# Reshaping a minibinder against ribosomal protein uS8

The surface this binder covers on small ribosomal subunit protein uS8, from a Candidatus Parcubacteria bacterium, combines exposed strands, their connecting loops and parts of neighboring helices. An 82-residue minibinder lies across it, mainly using its second and third helices. Every structure and binding effect here is computed, not measured.

Target: MNHGISQIINNLKTANIAGKEKTTFGFSKFRKSILDKLSDLGFVSNVKVTGAVPIQYIEVSLVYETDGKPKIAGVQQLSKYSRRVYGSYREAHQVKNGYGALLVSTPKGVLTDREVRAQKIGGEFLFKIW

Starting binder: HEDEDEDDGKEDVPEEEFQRIVRIAFRLYLRVYRRAKRRGEDEEEAGQDFFERLIDALVFILTQRQIKEFAEELHELREEAQ

The predicted pose of the binder on its target:
Amino acid sequence: MNHGISQIINNLKTANIAGKEKTTFGFSKFRKSILDKLSDLGFVSNVKVTGAVPIQYIEVSLVYETDGKPKIAGVQQLSKYSRRVYGSYREAHQVKNGYGALLVSTPKGVLTDREVRAQKIGGEFLFKIW
Amino acid sequence: HEDEDEDDGKEDVPEEEFQRIVRIAFRLYLRVYRRAKRRGEDEEEAGQDFFERLIDALVFILTQRQIKEFAEELHELREEAQ
């Protein structure tokens, strides 16, 4: 696990402001897990790892609505490297009436609020996205 | 800063500076690798961590085309050093 949450969020925000079709991240397994979940949720697409160990990076495509606005409307970071936030599945509330998600790092991987409630597993609360 | 999001020729770092970045990155990678080996740490994990952080920084400097070239050139240099 690394402290890359703020860097992921900043990268995505900067790319959205610039209107980019794609952005690139340094690779880690943790970042890949987060980006894969965001892709499953429809916030990014085409998550691709390029290169070979130790020189790898992750490319993603940004998703825009038909009116041109970014699919990602907002992000709220919860856990930082210096200050981690943990909670039980009972504390993993819906985000934006279910239109968004809370991402949680668990022993079973990165899961959403819905998934952690269904599996009754707690973890580290990473960020909310909508 | 507003002109940074294109990767056509206008946004590319000049070739001489790009090649300097590749050479410096390789030298720093070798120091990270040797330090990990000396300490009995996982050299590949240390290198991966180094490049994760380095690429995060280079995304704001290099075009996406140049990031691909960077990774390819570093892989070649690493293979030659084996």

Each variant is compared with the parent, meaning the best design so far. All swaps are in the binder.

## G47W

Gly47, in helix 2, grazes target Pro54. The computed effect of G47W is strongly negative for binding. Tryptophan reaches Pro54, but the pose shifts and binder Tyr29 and Phe51 lose that proline, suggesting there is too little room for the ring.

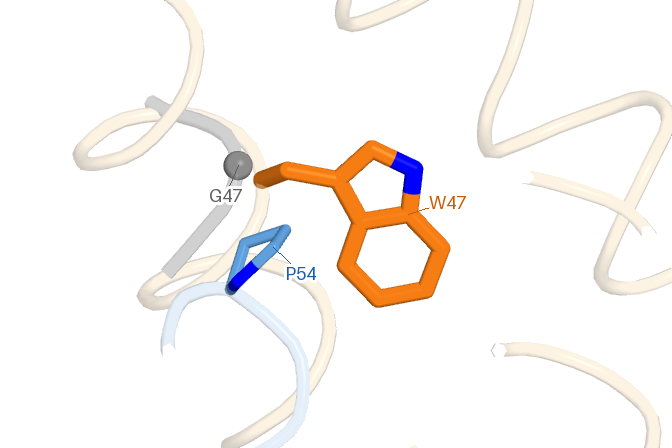
G47W beside target Pro54, with the old residue gray, the new one orange and target residues blue. Only one of the repeated predictions is pictured each time, with dashes for its possible hydrogen bonds; the description keeps to bonds found in a majority of the models.

## E44Y

Glu44, also in helix 2, brushes target Val53 and Pro54. The E44Y swap severely compromises predicted affinity. No reliable pose emerges, so the cause is unclear.

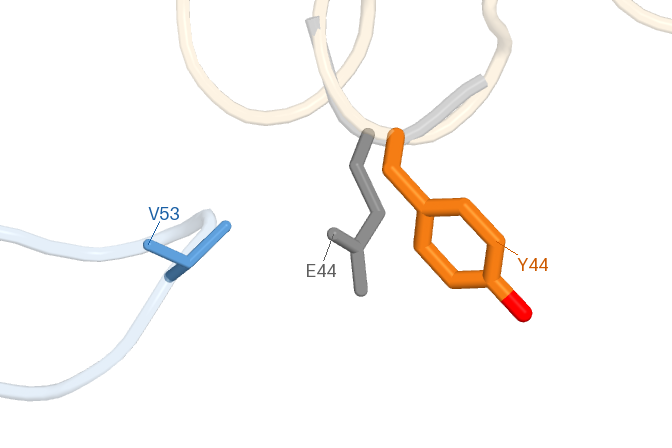
E44Y with target Val53.

## Q48N

Gln48, in helix 2, rests against target Val53 and Pro54 and hydrogen-bonds to target Gln56. Engineered into the parent, Q48N greatly loosens modelled binding. Asparagine keeps the amide on a shorter stem, but with placement uncertain, the contacts offer no explanation.

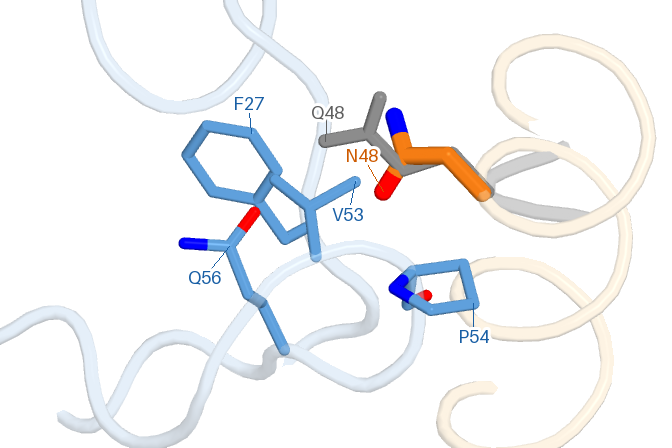
Q48N with target Phe27, Val53, Pro54 and Gln56.

## R78Y

Arg78, in helix 3, leans on target Pro54. With R78Y, the design is predicted to rank above the parent as a binder, and it becomes the new parent.

Tyrosine covers both Val53 and Pro54, and a flat ring plausibly suits this nonpolar loop better than a flexible, charged chain. Binder Gln48 lets go of those two residues, while binder Ile55 and Phe70 reach target Ile55, and binder His75 hydrogen-bonds to the Val53 backbone.

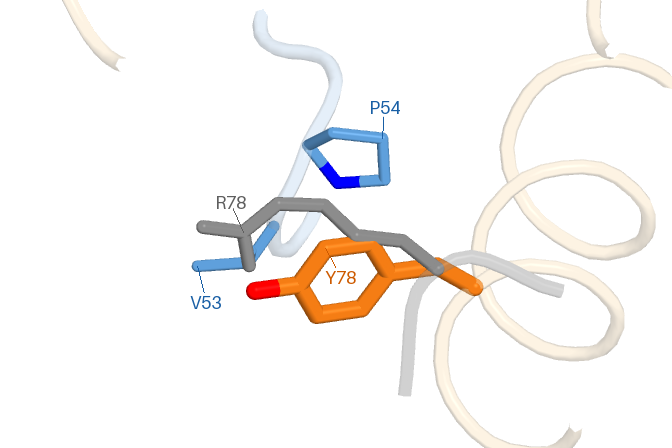
R78Y with target Val53 and Pro54.

## D7Q, D8W, I67M and Y78L

In the binder's opening loop, Asp7 sits against the like-charged target Glu21, and Asp8 pairs with target Lys20. In helix 3, Ile67 touches target Tyr57, and Tyr78 covers Val53 and Pro54. With these four swaps, predicted affinity is sharply lowered.

The pose moves: Gln7 and Trp8 meet target Thr24, Met67 keeps Tyr57, and Leu78 holds only Pro54. Binder Phe60 also leaves target Thr14. The cost may lie in this rearrangement, which no single swap can be blamed for.

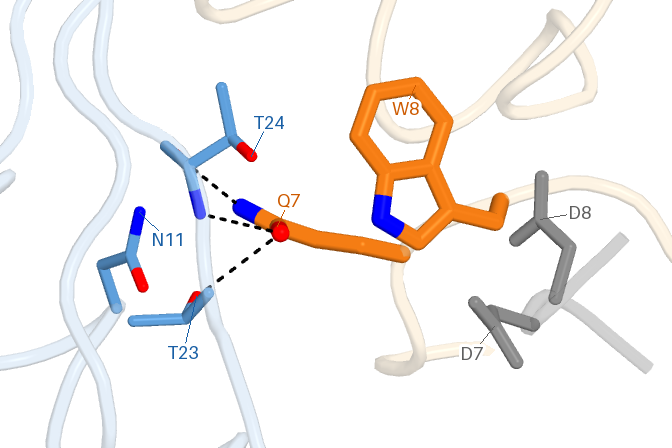
D7Q and D8W with target Asn11, Thr23 and Thr24.

## V13I and E52Q

Loop residue Val13 has no lasting target contact. Glu52, in helix 2, lies on target Gly26 and Phe27 and forms a salt bridge with Arg31. Computed against the parent, the pair is about flat for binding and is not kept.

Ile13 remains uninvolved, while Gln52 still touches Gly26 and hydrogen-bonds to Arg31. A negative charge at 52 therefore seems dispensable.

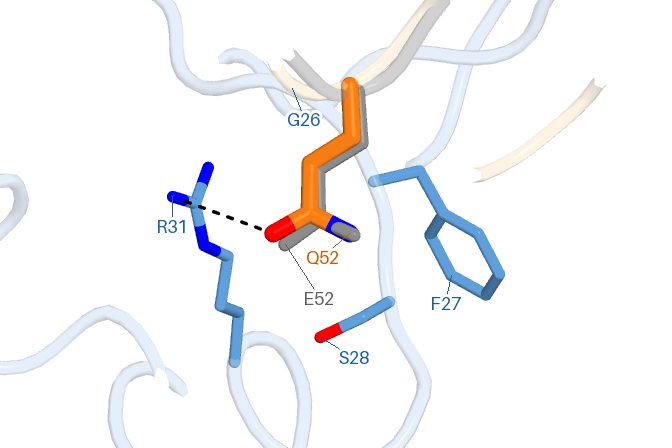
E52Q with target Gly26, Phe27, Ser28 and Arg31.

## E52M, F60Y, K68E and A71V

In helix 2, Glu52 pairs with target Arg31, and Phe60 rests on target Thr14. In helix 3, Lys68 skims target Tyr57, and Ala71 sits against it. These swaps badly compromise predicted affinity. The variant has no dependable pose, and the effects of changed charge and added bulk cannot be separated.

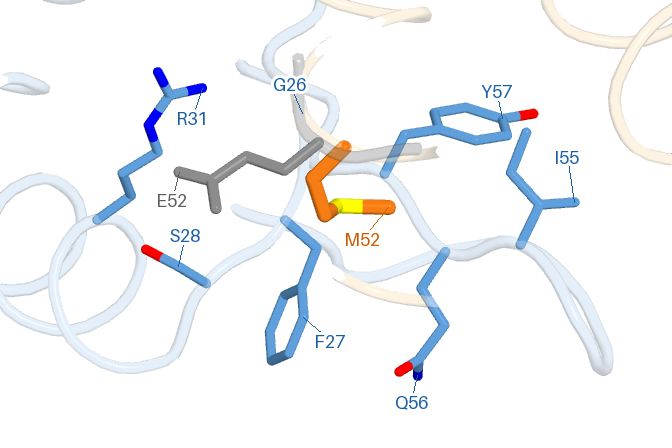
E52M with target Gly26, Phe27, Arg31 and Tyr57.

## D7N, D56Q, F60H and L74F

Asp7 adjoins target Glu21, Phe60 touches Thr14, and Leu74, in helix 3, meets target Ile55. Asp56, in helix 2, both hydrogen-bonds to the target's Gly26 backbone and pairs with Arg31. Built into the parent, the four swaps greatly loosen modelled binding.

No convincing complex forms. Losing the short carboxylate that makes two polar links is one possible cause among several.

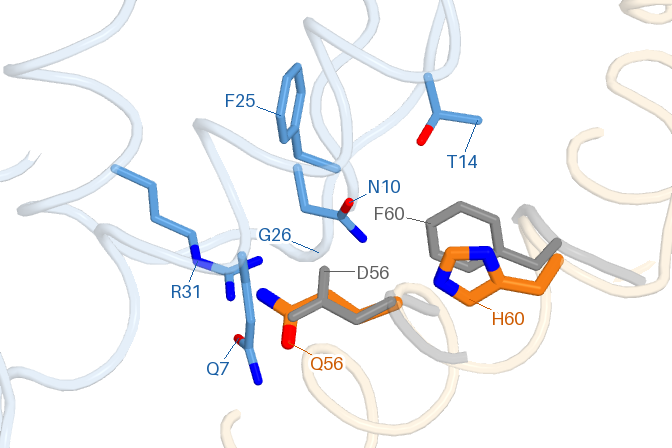
D56Q and F60H with target Thr14, Gly26 and Arg31.

## H75Q

His75, in helix 3, touches target Ala52 and hydrogen-bonds to the Val53 backbone. With H75Q, the design is expected to rank alongside the parent as a binder, so the parent stays.

Gln75 lies on target Ile55 instead. Binder Gln48 regains Val53 and Pro54, while Phe70 loses target Ile55 and Tyr78 loses Val53. The trades apparently balance.

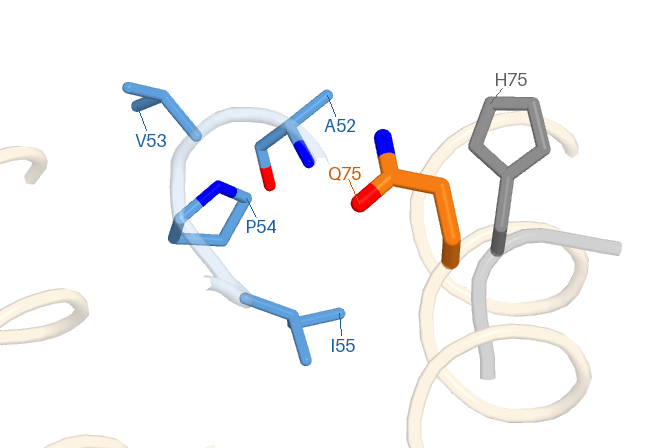
H75Q with target Ala52, Val53, Pro54 and Ile55.

## D8E, K68L, F70I and L74Q

Asp8 pairs with target Lys20 and Lys68 brushes Tyr57, while helix 3 residues Phe70 and Leu74 share target Ile55. In this variant, predicted affinity falls far below the parent's. The pose is unresolved, though shrinking one nonpolar partner of Ile55 and making the other polar could contribute.

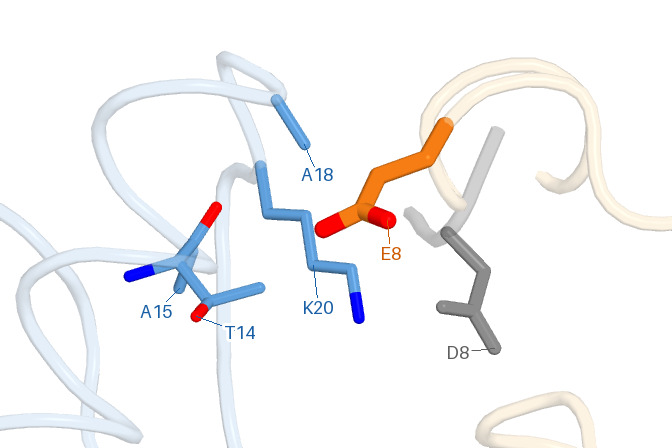
D8E with target Thr14, Ala15, Ala18 and Lys20.

## E52W and V59S

Glu52 covers target Gly26, Phe27 and Arg31, and Val59, further along helix 2, sits on target Thr24. The computed result is strongly negative for binding, with no trustworthy pose. Tryptophan may crowd its site, or serine may give up useful nonpolar contact.

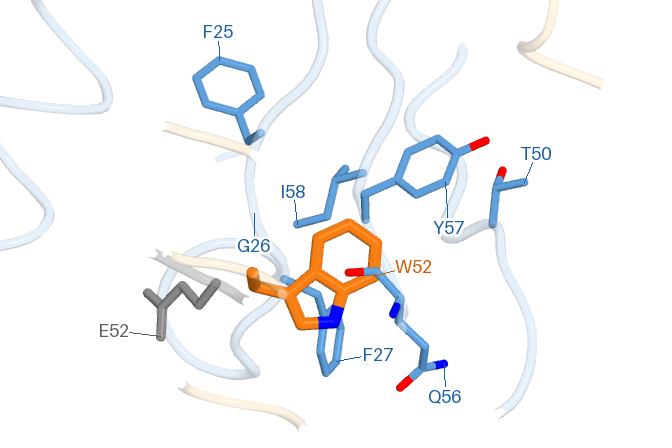
E52W with target Phe25, Gly26, Phe27 and Tyr57.

## F51M and H75K

Phe51, in helix 2, spans target Pro54 and Ile55, while His75 bonds to the Val53 backbone. The two swaps heavily compromise predicted affinity.

Met51 keeps only Ile55, and Lys75 just grazes Pro54. Glutamine showed that histidine is replaceable, so the lost ring at 51 or the added charge at 75 seems the likelier problem.

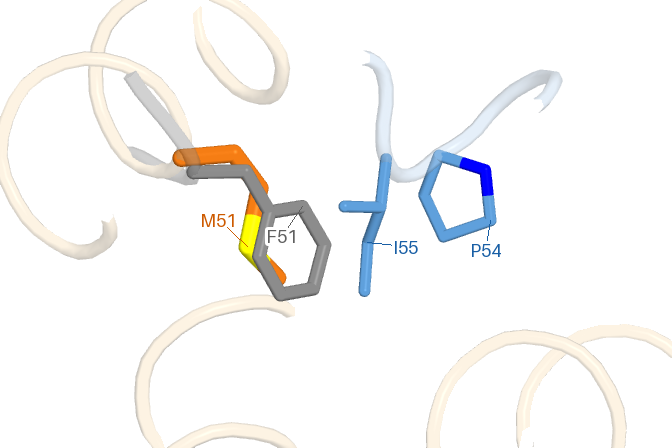
F51M with target Pro54 and Ile55.

## K10M, E52M, K68R and H75Q

Loop residue Lys10 lies near the like-charged target Lys20. Glu52 pairs with Arg31, Lys68 skims Tyr57, and His75 touches Ala52 and Val53. Engineered into the parent, these swaps tighten modelled binding, and all four carry forward.

Met10 removes a likely repulsion, although binder Asp8 loses its salt bridge to Lys20. Met52 still covers Gly26, Phe27 and Arg31, and Gln75 meets target Ile55. Arg68 lies against Tyr57 and forms a salt bridge with target Glu59.

Credit cannot be divided, though H75Q alone was neutral. E52M also appeared in a much poorer variant, showing how little a group's result says about one member.

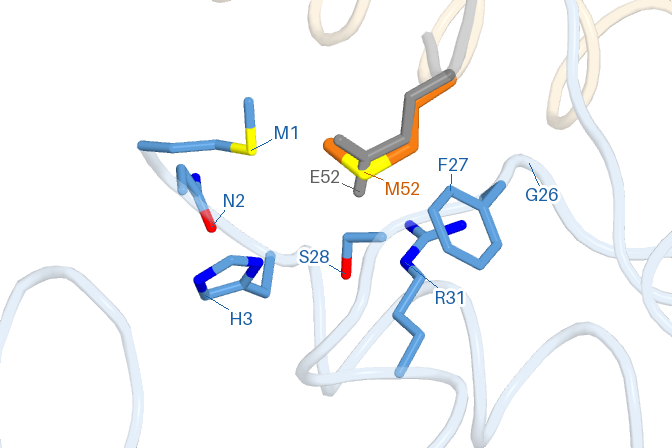
E52M with target Met1, His3, Gly26, Phe27 and Arg31.

## D7N, M10Q, F60L and L74M

Asp7 and Met10 only brush the target around Lys20, while Phe60 rests on Thr14 and Leu74 on target Ile55. With these swaps, the design is predicted to rank far below the parent as a binder.

Asn7 stays peripheral, Gln10 hydrogen-bonds to Lys20, and Met74 retains Ile55. Leu60 has no stable contact, making the missing phenyl ring a suspect.

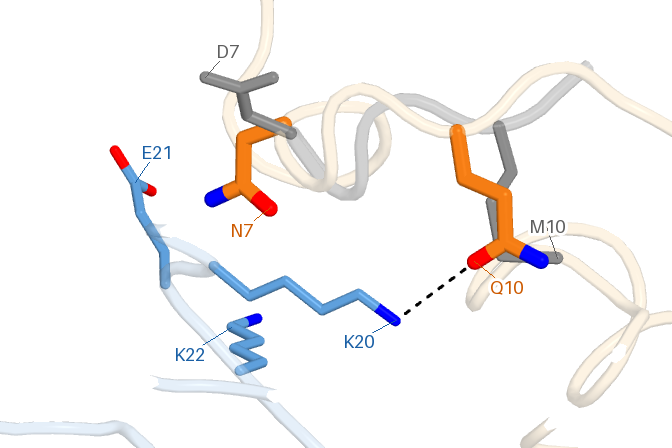
D7N and M10Q with target Lys20, Glu21 and Lys22.

## F51W and Q64L

Phe51 spans target Pro54 and Ile55, and Gln64, in helix 3, hydrogen-bonds to target Thr24. Relative to the parent, this pair raises predicted affinity and is adopted.

Trp51 keeps both partners, and Leu64 settles against target Lys22. Binder Gln75 moves from target Ile55 to a hydrogen bond with the Val53 backbone, while binder Tyr29 and Gln48 leave Pro54. The broader ring may cover the loop better, and leucine may suit the lysine's hydrocarbon stem, but neither is tested alone.

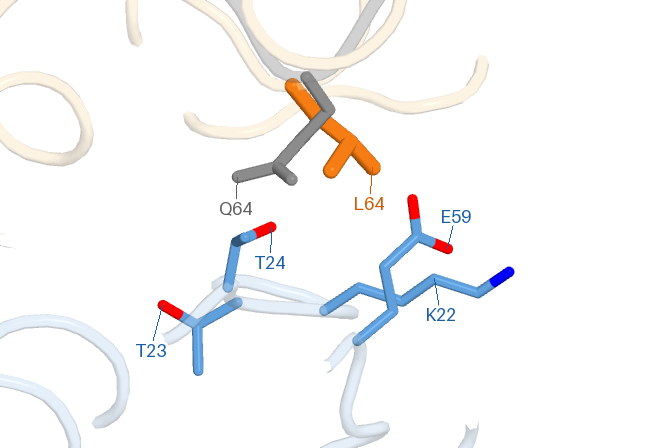
Q64L with target Lys22, Thr23, Thr24 and Glu59.

## Q48T and D56I

Gln48 now touches target Met1, and Asp56 links to the Gly26 backbone and Arg31. Computed against the parent, this variant is strongly negative for binding and lacks a credible pose. An isoleucine side chain can make neither of aspartate's polar links, which may explain the drop.

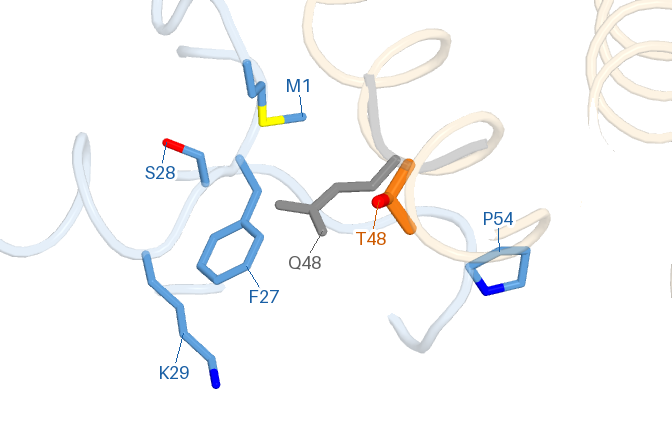
Q48T with target Met1, Phe27, Lys29 and Pro54.

## D5E and Q48S

Loop residue Asp5 grazes target Glu21, and Gln48 touches Met1. These swaps leave predicted affinity about unchanged and are not kept.

Glu5 stays at the fringe, and Ser48 makes no consistent contact. Glutamine at 48 thus looks dispensable in this parent, which points toward D56I in the previous variant and leaves the Q48N result unexplained.

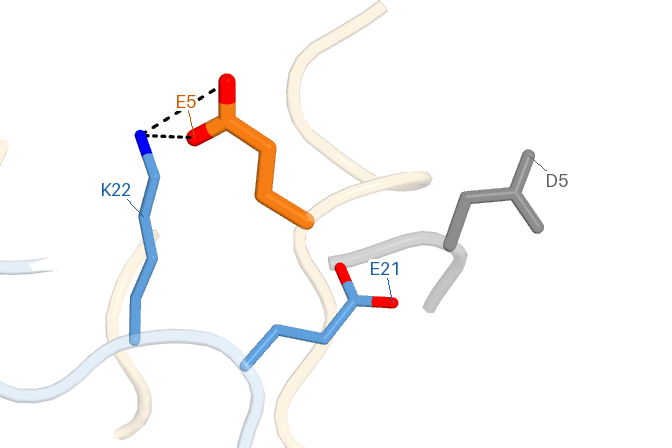
D5E with target Glu21 and Lys22.

## M52E and V59T

Met52 reaches target Met1, His3, Gly26, Phe27 and Arg31, while Val59 sits on Thr24. Placed in the parent, the two swaps loosen modelled binding, so the parent stands.

Glu52 restores the Arg31 salt bridge but loses Met1 and His3, and Thr59 hydrogen-bonds to Thr24. The new polar links may not repay the cost of shedding water and giving up nonpolar contact.

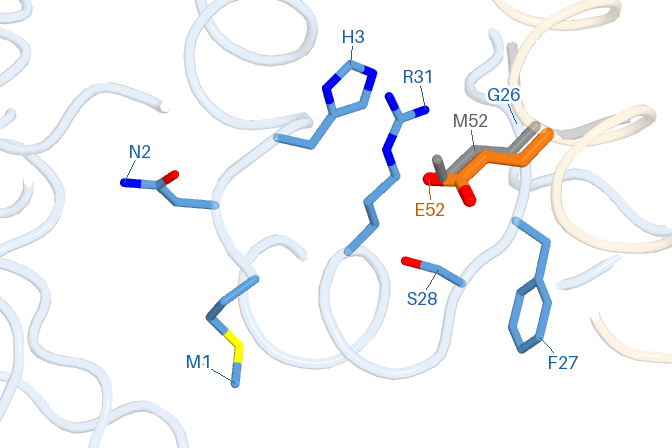
M52E with target Met1, His3, Gly26, Phe27 and Arg31.

## What this target wants from a binder

The best design carries K10M, F51W, E52M, Q64L, K68R, H75Q and R78Y. Its modelled interface is confident, and its predicted binding is far better than the starting design's.

Final binder: HEDEDEDDGMEDVPEEEFQRIVRIAFRLYLRVYRRAKRRGEDEEEAGQDFWMRLIDALVFILTLRQIREFAEELQELYEEAQ

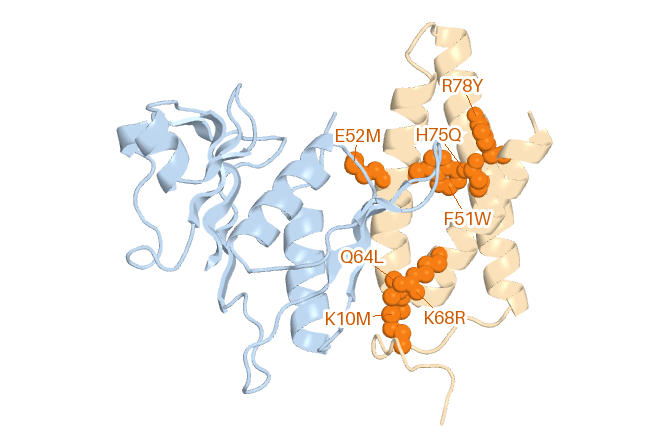
The final complex, with the target pale blue, the binder pale orange and side chains that differ from the start as orange spheres.

The predictions favor aromatic and nonpolar cover for the target's Val53–Ile55 loop, supplied by binder Trp51, Leu74 and Tyr78, with Gln75 bonding to the backbone. Only the tyrosine's benefit is shown by a single swap.

Elsewhere, they favor nonpolar binder side chains: Met52 between the target's N-terminus and Gly26, Val59 on Thr24, Phe60 on Thr14 and Leu64 on Lys22. Charge appears best placed where it has a partner, with binder Asp56 facing target Arg31 and binder Arg68 facing target Glu59.

The predictions discourage large rings at binder positions 44 and 47, and asparagine at 48. They also suggest leaving Asp56, Val59, Phe60 and Leu74 alone, since every variant that changes one fares worse, though always with other swaps present.